# Designing a minibinder for UPF0179 protein C0200_04860

The target was UPF0179 protein C0200_04860 from the TACK group, possibly one domain of it.

Target sequence: MKKPTYISCLLSSHMSERIILVPSYLAHQDESFIFISSASECNKCKHRPACVEGLMPGRVYRIIEVREKTFECSVHGEVKPVKITMSDLRAALPEKIAIEGALVNFPSIKCNDMRKRMYDLCNPPGIKPGDRVLIKKIEGVLGEYEGERLVLCVIRPY

Starting binder, 66 residues: MKVYVKKQPNGSYSLRIEFDDGGTFKVLARPKSKSPSSKITAEELFEGLKEYYPDVEDKIDEIIYE

In silico complex, binder last:
Amino acid sequence: MKKPTYISCLLSSHMSERIILVPSYLAHQDESFIFISSASECNKCKHRPACVEGLMPGRVYRIIEVREKTFECSVHGEVKPVKITMSDLRAALPEKIAIEGALVNFPSIKCNDMRKRMYDLCNPPGIKPGDRVLIKKIEGVLGEYEGERLVLCVIRPY
Amino acid sequence: MKVYVKKQPNGSYSLRIEFDDGGTFKVLARPKSKSPSSKITAEELFEGLKEYYPDVEDKIDEIIYE
């Protein structure tokens, strides 16, 4: 079984997993993190050229495998290789567009109480309105909010 | 939500965010400095988080320094 090319891998679902280097304090199975980036400082790191290349700033990732080999990074100190995947998120979607398997643009949903968990379902960390998302599963009805019937979905940013 | 702040042995800071339902995530950042020896400050982590989660300051109930 041969691995796809880099371009093919970036366009296929089996390339959603990748190896990066993370600080040892982050390197735990099932740990989730949001990636923040403003520069390509890993290009100066001599240990791994694919440290964080290809990560999308603002996305949430989950660590699915930790490798115990350690390396030294001038920015992060001790780092370990980990396998990551883009994290599934739970979000509210209008019932009229919530179709399992559909790829939709994430809508702007009016949720008027910023203190409630409902607001975080309408505005989940790691995506913003206009982002394309895959609807993986519909988990139930949330009710009506501002005249819109909402359902709870498991989604993945595309 | 709760935010846990820790200074790591190398002098960089880390953040861990814990939601009311027990879900957590951390922040992985690249420093904005051109210097490869730049340490990641807590302020850089918060500013980066606010860029992608702009309501976060209004949701913090407690900041815990570990």

All structures and binding effects described here are computational predictions, not measurements.

## 1. Binder Ser37

Glutamine in place of Ser37 had no expected effect on affinity. Both polar side chains only brushed the target's Ser74 from a binder loop, so the extra length found little to engage. New hydrogen bonds elsewhere brought no net gain, and the starting design remained the running best.

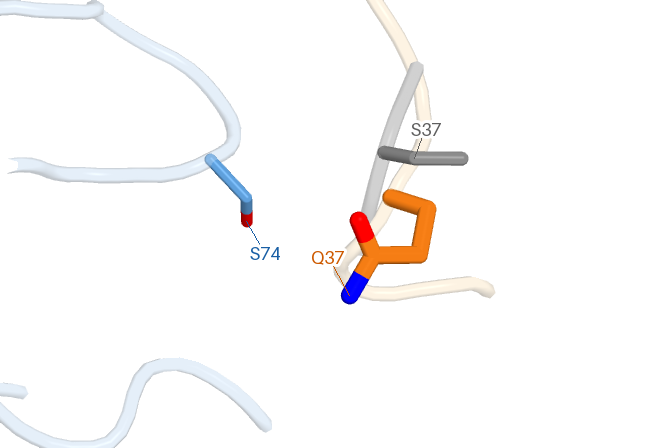
Glutamine in place of binder Ser37 near the target's Ser74, with the old side chain gray, the new one orange and target residues blue. Dashes in these pictures mark polar contacts in a single prediction; a bond that most other predictions lack is treated as absent in the text.

## 2. Binder Leu28 and Ile40

The variant with arginine in place of Leu28 and alanine in place of Ile40 was predicted to lose affinity. It gave no reliable model of the complex and was dropped. Leu28, in the binder's third strand, had rested against the target's Pro23, Leu26, Phe33 and Phe35, while the loop residue Ile40 had hardly reached the target. A charge probably suited that hydrophobic patch poorly, though neither change was tested alone.

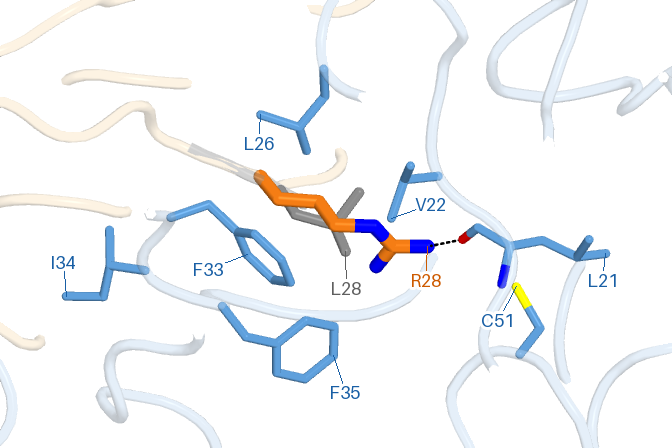
Arginine in place of binder Leu28, with target residues including Leu26, Phe33 and Phe35.

## 3. Binder Ser37 and Gly48

With leucine in place of Ser37 and tryptophan in place of Gly48, the binder was predicted to bind more loosely. Again its placement was too uncertain to read contacts from. Gly48, in the first helix, had just grazed the target's Ile36, and tryptophan may have crowded that spot, although the loop leucine could also have contributed. Neither change was kept.

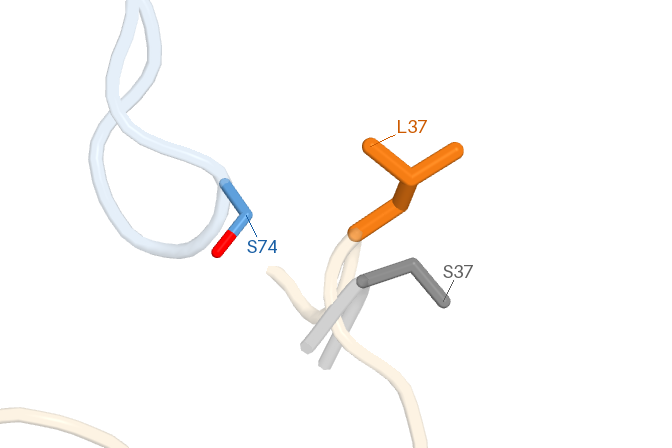
Leucine in place of binder Ser37, with the target's Ser74.

## 4. Binder Leu28 and Arg30

Binding was evaluated for proline in place of both Leu28 and Arg30, which neither helped nor hurt in the prediction. Proline has no backbone NH to donate, and the binder lost its backbone hydrogen bonds to the target's Ile34 and Ile36. However, Pro28 still touched the target's Leu26 and Phe33, and Pro30, in the following loop, met its Ala39 and Val75. That packing may have offset the loss. The running best stood.

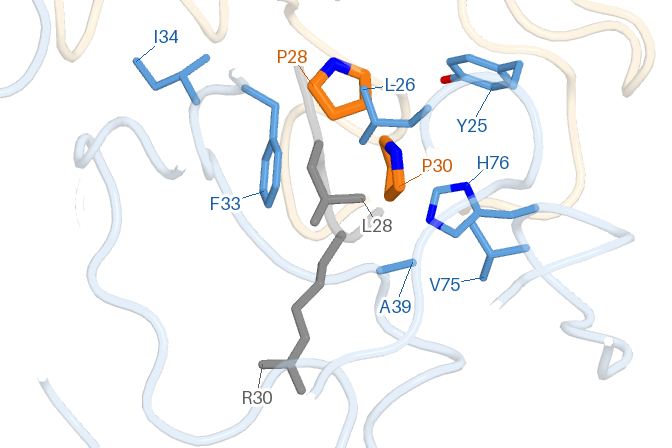
Prolines in place of binder Leu28 and Arg30, with target residues including Leu26, Phe33, Ala39 and Val75.

## 5. Binder Lys26 and Lys32

Asparagine in place of Lys26 and aspartate in place of Lys32 yielded a binder predicted to grip the target more firmly. In the third strand, Asn26 preserved the backbone pairing with the target's Ser32 and Ile34. It gave up lysine's hydrogen bond to the target's Tyr25 backbone, but bonded to Glu31 and the Ser32 backbone and added packing on Phe33. A short amide seemed well suited to these nearby polar groups.

In the loop, Lys32 had made no lasting contact, and Asp32 only skimmed the target's Ser38. The contacts pointed toward Asn26, but the two effects were not separated. This pair became the running best.

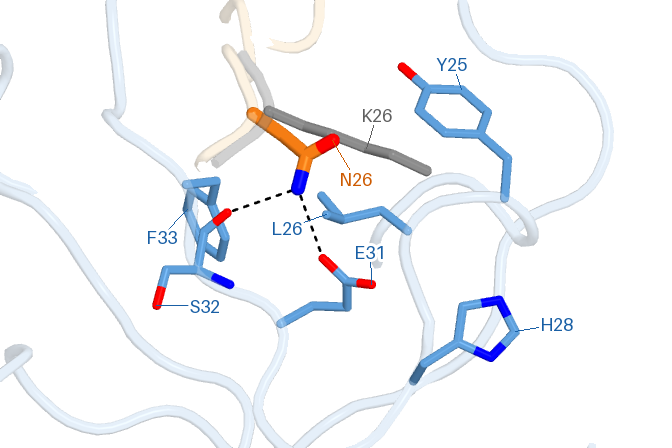
Asparagine in place of binder Lys26, with target residues including Glu31, Ser32 and Phe33.

## 6. Binder Phe25 and Leu45

This trial examined serine in place of Phe25 and glutamate in place of Leu45. Predicted binding was diminished. Phe25, in the third strand, had covered the target's Ser32, Ile34 and Pro125, whereas serine offered just a hydrogen bond to the Ile34 backbone. In the first helix, Glu45 lost leucine's faint contact with the target's Ile36. Neighboring binder residues also lost packing, suggesting that the two polar replacements loosened a hydrophobic cluster. Both were discarded.

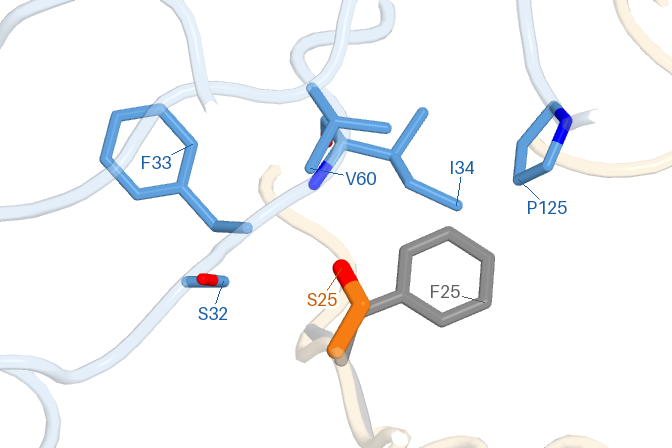
Serine in place of binder Phe25, with target residues including Ser32, Ile34 and Pro125.

## 7. Binder Leu28 and Arg30

No effect on affinity was expected from tyrosine in place of Leu28 with proline in place of Arg30. Tyr28 retained leucine's strand pairing and packing and also reached the target's His76, so there was evidently room for a ring. Pro30 exchanged arginine's backbone bonds and its packing on the target's Phe35, Cys42 and Val52 for contact with Ser37, Ser38 and Ala39. Gains and losses may have canceled, and the trial 5 design stayed.

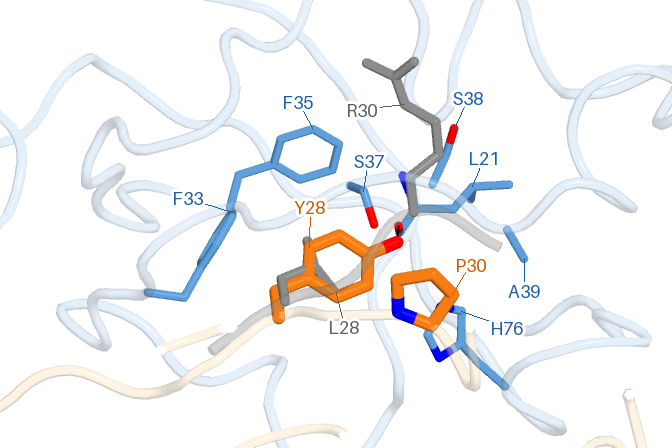
Tyrosine in place of binder Leu28 and proline in place of Arg30, with target residues including Phe33, Phe35, Ala39 and His76.

## 8. Binder Asp32 and Tyr53

The variant with lysine in place of Asp32 and isoleucine in place of Tyr53 was predicted to lose affinity. Tyr53, just after the first helix, had hydrogen-bonded to the target's Asp120 and leaned on Pro125. Isoleucine, shorter and without a hydroxyl, touched the target's Ile34 instead. The restored Lys32 made only a glancing contact with the target's Ser40. Either change could have been responsible, and neither was carried forward.

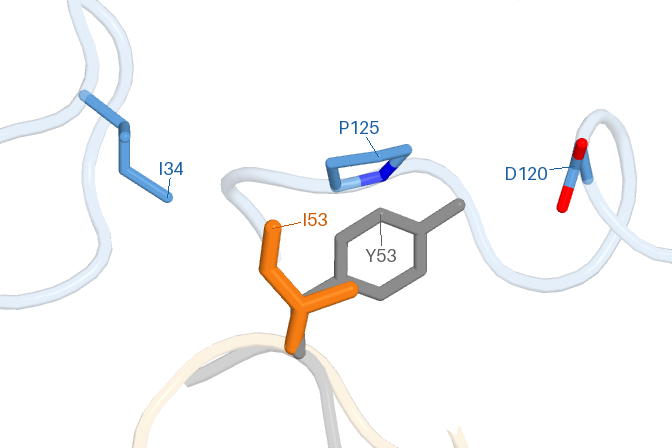
Isoleucine in place of binder Tyr53, with the target's Ile34, Asp120 and Pro125.

## 9. Binder Gln8 and Ser12

With arginine in place of Gln8 and asparagine in place of Ser12, the binder was predicted to bind just like the running best, which was retained. Each replacement repeated its predecessor's role: Arg8, in the first strand, lay against the target's Tyr25, and Asn12, in the second, bonded to the Val75 backbone. Binder Tyr53 lost its hydrogen bond to the target's Asp120 without evident cost, hinting that this bond was dispensable.

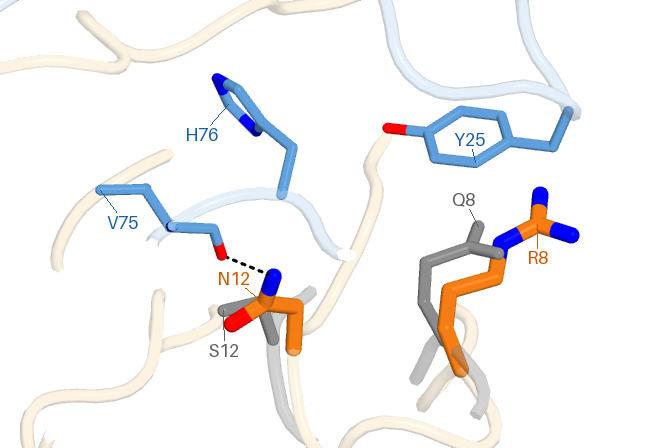
Asparagine in place of binder Ser12 and arginine in place of Gln8, with the target's Tyr25, Val75 and His76.

## 10. Binder Arg30

Binding was evaluated for phenylalanine in place of Arg30, which was predicted to help. From its loop, arginine had packed against the target's Phe35, Cys42 and Val52. Phenylalanine kept those partners and added Ser38, Ala39, Cys73, Val75 and His76, while its backbone now paired with the target's Ser37 and Ala39. An uncharged ring probably filled this largely hydrophobic pocket better than flexible arginine or small proline.

Nearby, binder Asp32 gained hydrogen bonds to the target's Ser40, although Leu28 and Pro31 each lost some packing. As the only change, Phe30 earned the credit, and it joined the running best.

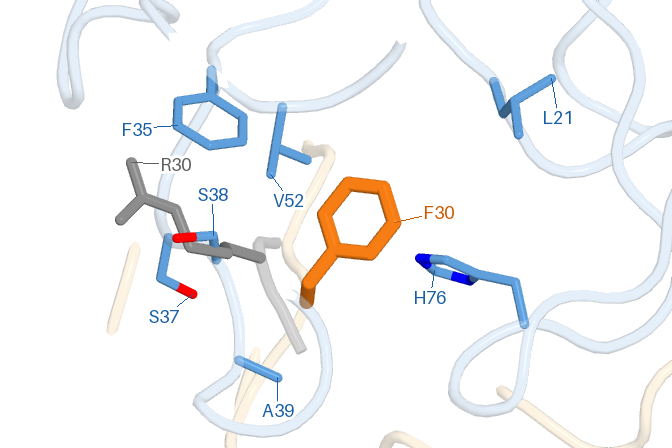
Phenylalanine in place of binder Arg30, with target residues including Phe35, Ala39, Val52 and His76.

## 11. Binder Phe19 and Asp32

Glutamate in place of Phe19 and valine in place of Asp32 yielded a binder predicted to grip less firmly. Phe19, in the second strand, had packed on the target's Arg117, Asp120 and Pro125, but glutamate scarcely reached Pro125. Valine's side chain could not replace aspartate's hydrogen bonds to the target's Ser40, and binder Phe30 lost some of its contacts. Both substitutions plausibly mismatched their surroundings, and the pair was dropped.

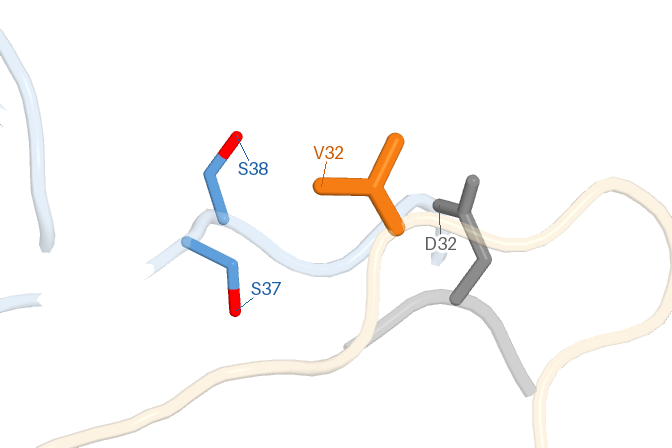
Valine in place of binder Asp32, with the old binder overlaid on the new pose and the target's Ser37 and Ser38 drawn.

## 12. Binder Asp21 and Lys59

This trial examined glutamine in place of Asp21 and valine in place of Lys59. Predicted binding was unaffected, although both salt bridges, to the target's Arg117 and Asp120 respectively, disappeared. Gln21, in a loop, bonded to the target's Arg117 backbone and touched Leu121, while Val59, in the second helix, rested on its Lys116 and Tyr119. These contacts apparently sufficed in place of the charge pairs. The trial 10 design stayed.

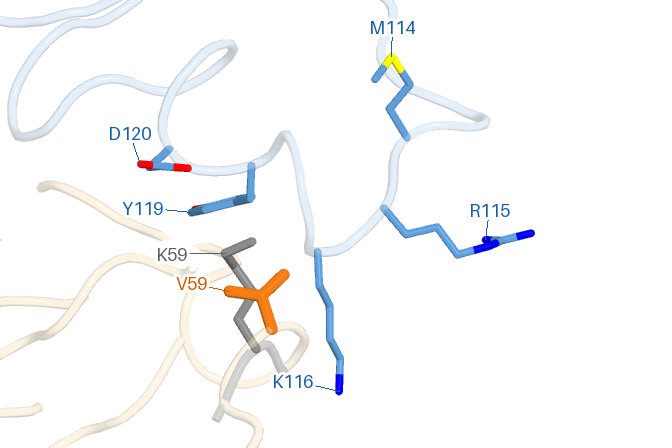
Valine in place of binder Lys59, with target residues including Lys116, Tyr119 and Asp120.

## 13. Binder Asp21 and Tyr52

The expected effect on affinity of arginine in place of both Asp21 and Tyr52 was nil. Arg21 traded the salt bridge for a backbone hydrogen bond to the target's Asp120 and packing on Leu121. In the first helix, Arg52 met the same target residues as tyrosine had, Ile36, Pro57 and Gly58, probably because its long side chain could cover similar ground. The running best was unchanged.

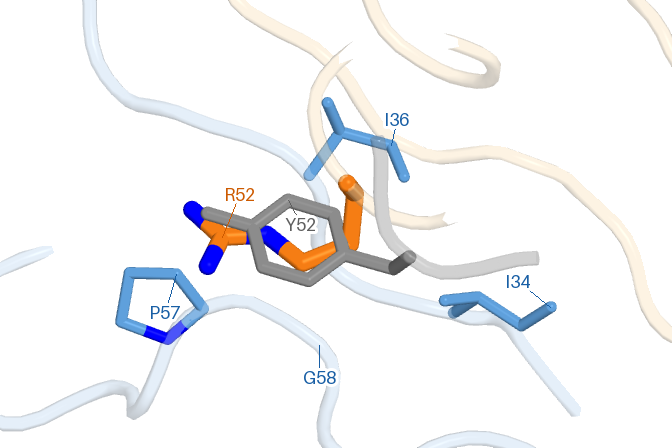
Arginine in place of binder Tyr52, with the target's Ile34, Ile36, Pro57 and Gly58.

## 14. Binder Phe19 and Asp21

The variant with leucine in place of Phe19 and asparagine in place of Asp21 was predicted to gain affinity. Leu19 kept only the packing on the target's Pro125. Asn21 gave up the salt bridge and lightly touched the target's Arg117, Asp120 and Leu121, while binder Asp20 settled against Arg117. These mostly sparser contacts did not explain the gain, and neither change was isolated. Both entered the running best.

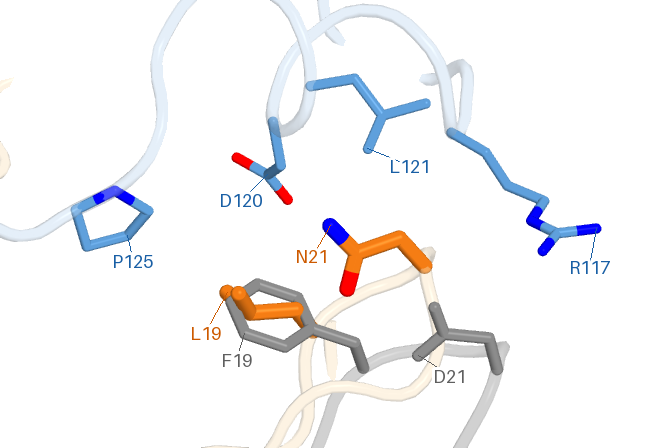
Leucine in place of binder Phe19 and asparagine in place of Asp21, with the target's Arg117, Asp120, Leu121 and Pro125.

## 15. Binder Thr41

With alanine in place of Thr41, the binder was predicted to bind just as before. Neither residue made lasting contact with the target from this loop, so trimming the side chain presumably cost the interface nothing. The change was not kept.

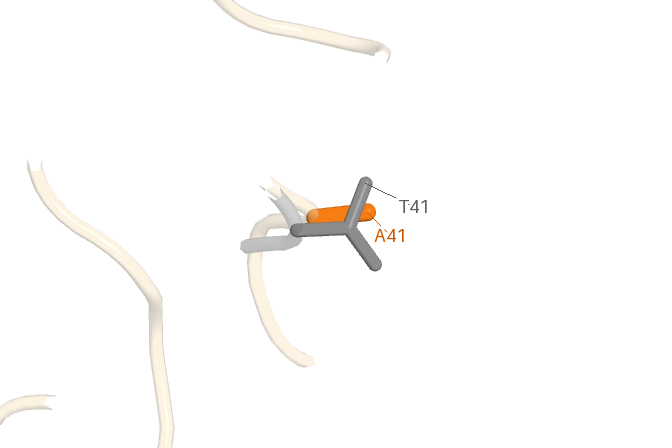
Alanine in place of binder Thr41, with no target residue near enough to draw.

## 16. Binder Gly48 and Tyr53

Binding was evaluated for alanine in place of Gly48 with isoleucine in place of Tyr53, which was predicted to hurt. Ile53 still touched the target's Pro125 but could not bond to Asp120. Ala48 pressed on the target's Ile36, while binder Val27 and Leu49 lost their packing on Ile36 and Ile34 respectively. Even a methyl group may have nudged the helix aside, though the missing tyrosine ring was an equally plausible cause. The pair was dropped.

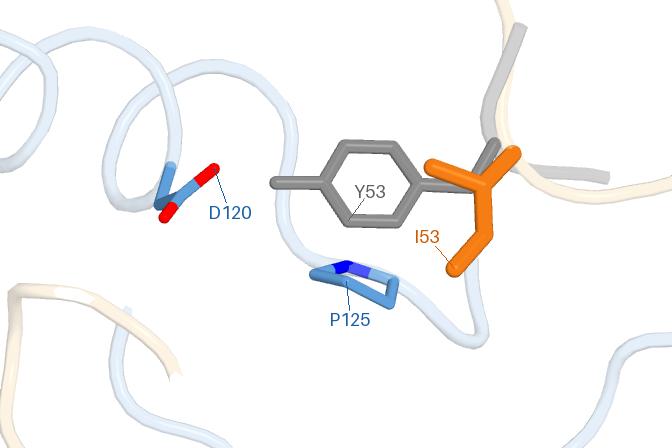
Isoleucine in place of binder Tyr53, with the target's Asp120 and Pro125.

## 17. Binder Leu19 and Leu49

Methionine in place of Leu19 and alanine in place of Leu49 yielded a binder predicted to grip less firmly. Met19 kept contact with the target's Pro125 and added Asp120. In the first helix, Ala49 lost leucine's packing on the target's Ile34 and merely grazed Ile36. That contact had also vanished harmlessly in trial 13, so the cause may instead have been a gap in the binder's own core, or the methionine. Neither change was retained.

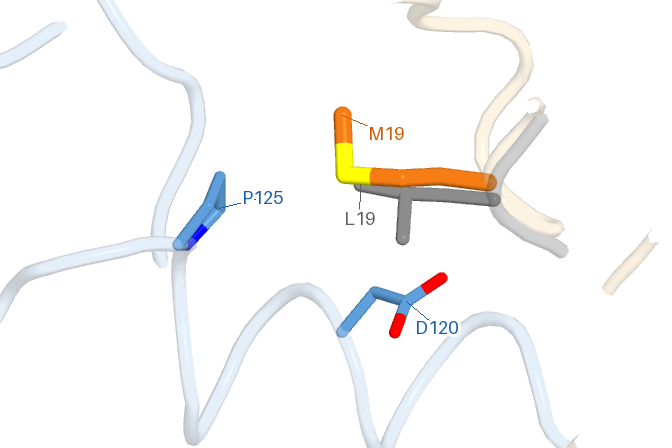
Methionine in place of binder Leu19, with the target's Asp120 and Pro125.

## The final design

The overall best came from trial 14 and carried Leu19, Asn21, Asn26, Phe30 and Asp32. It was predicted to bind far better than the starting design, and its interface was modeled with confidence.

Final sequence: MKVYVKKQPNGSYSLRIELDNGGTFNVLAFPDSKSPSSKITAEELFEGLKEYYPDVEDKIDEIIYE

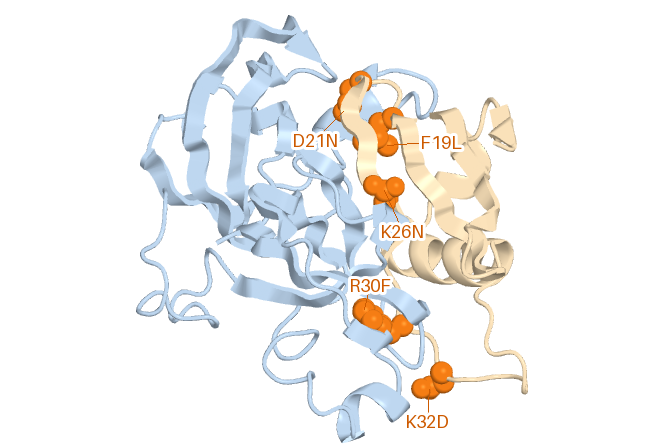
The final complex, with the target pale blue, the binder pale orange and side chains that differ from the start as orange spheres.

## What this target wants from a binder

The predictions favored a binder strand paired with the target's Ser32 to Ile36 and flanked by hydrophobic side chains: Phe25 and Val27 over the target's Ile34, and leucine or another uncharged, largely nonpolar residue at 28. The clearest single preference was an aromatic ring at binder position 30, in the pocket around the target's Phe35, Cys42, Val52 and Val75.

Short polar side chains were favored alongside this core, with binder Asn26 facing the target's Glu31 and Asp32 facing Ser40. Near the target's Pro125, the best design combined Leu19, Asn21 and Tyr53, and its first helix retained Gly48 and Leu49. Binder positions 8, 12, 41, 52 and 59 tolerated the replacements tried, and the salt bridges appeared replaceable.

The predictions disfavored designs with a charge at binder position 19, 28 or 45, a small residue at 25 or 49, anything larger than glycine at 48, isoleucine at 53, or loss of Asp32. Each of these was tested only alongside another change, so they remained cautions rather than isolated causes.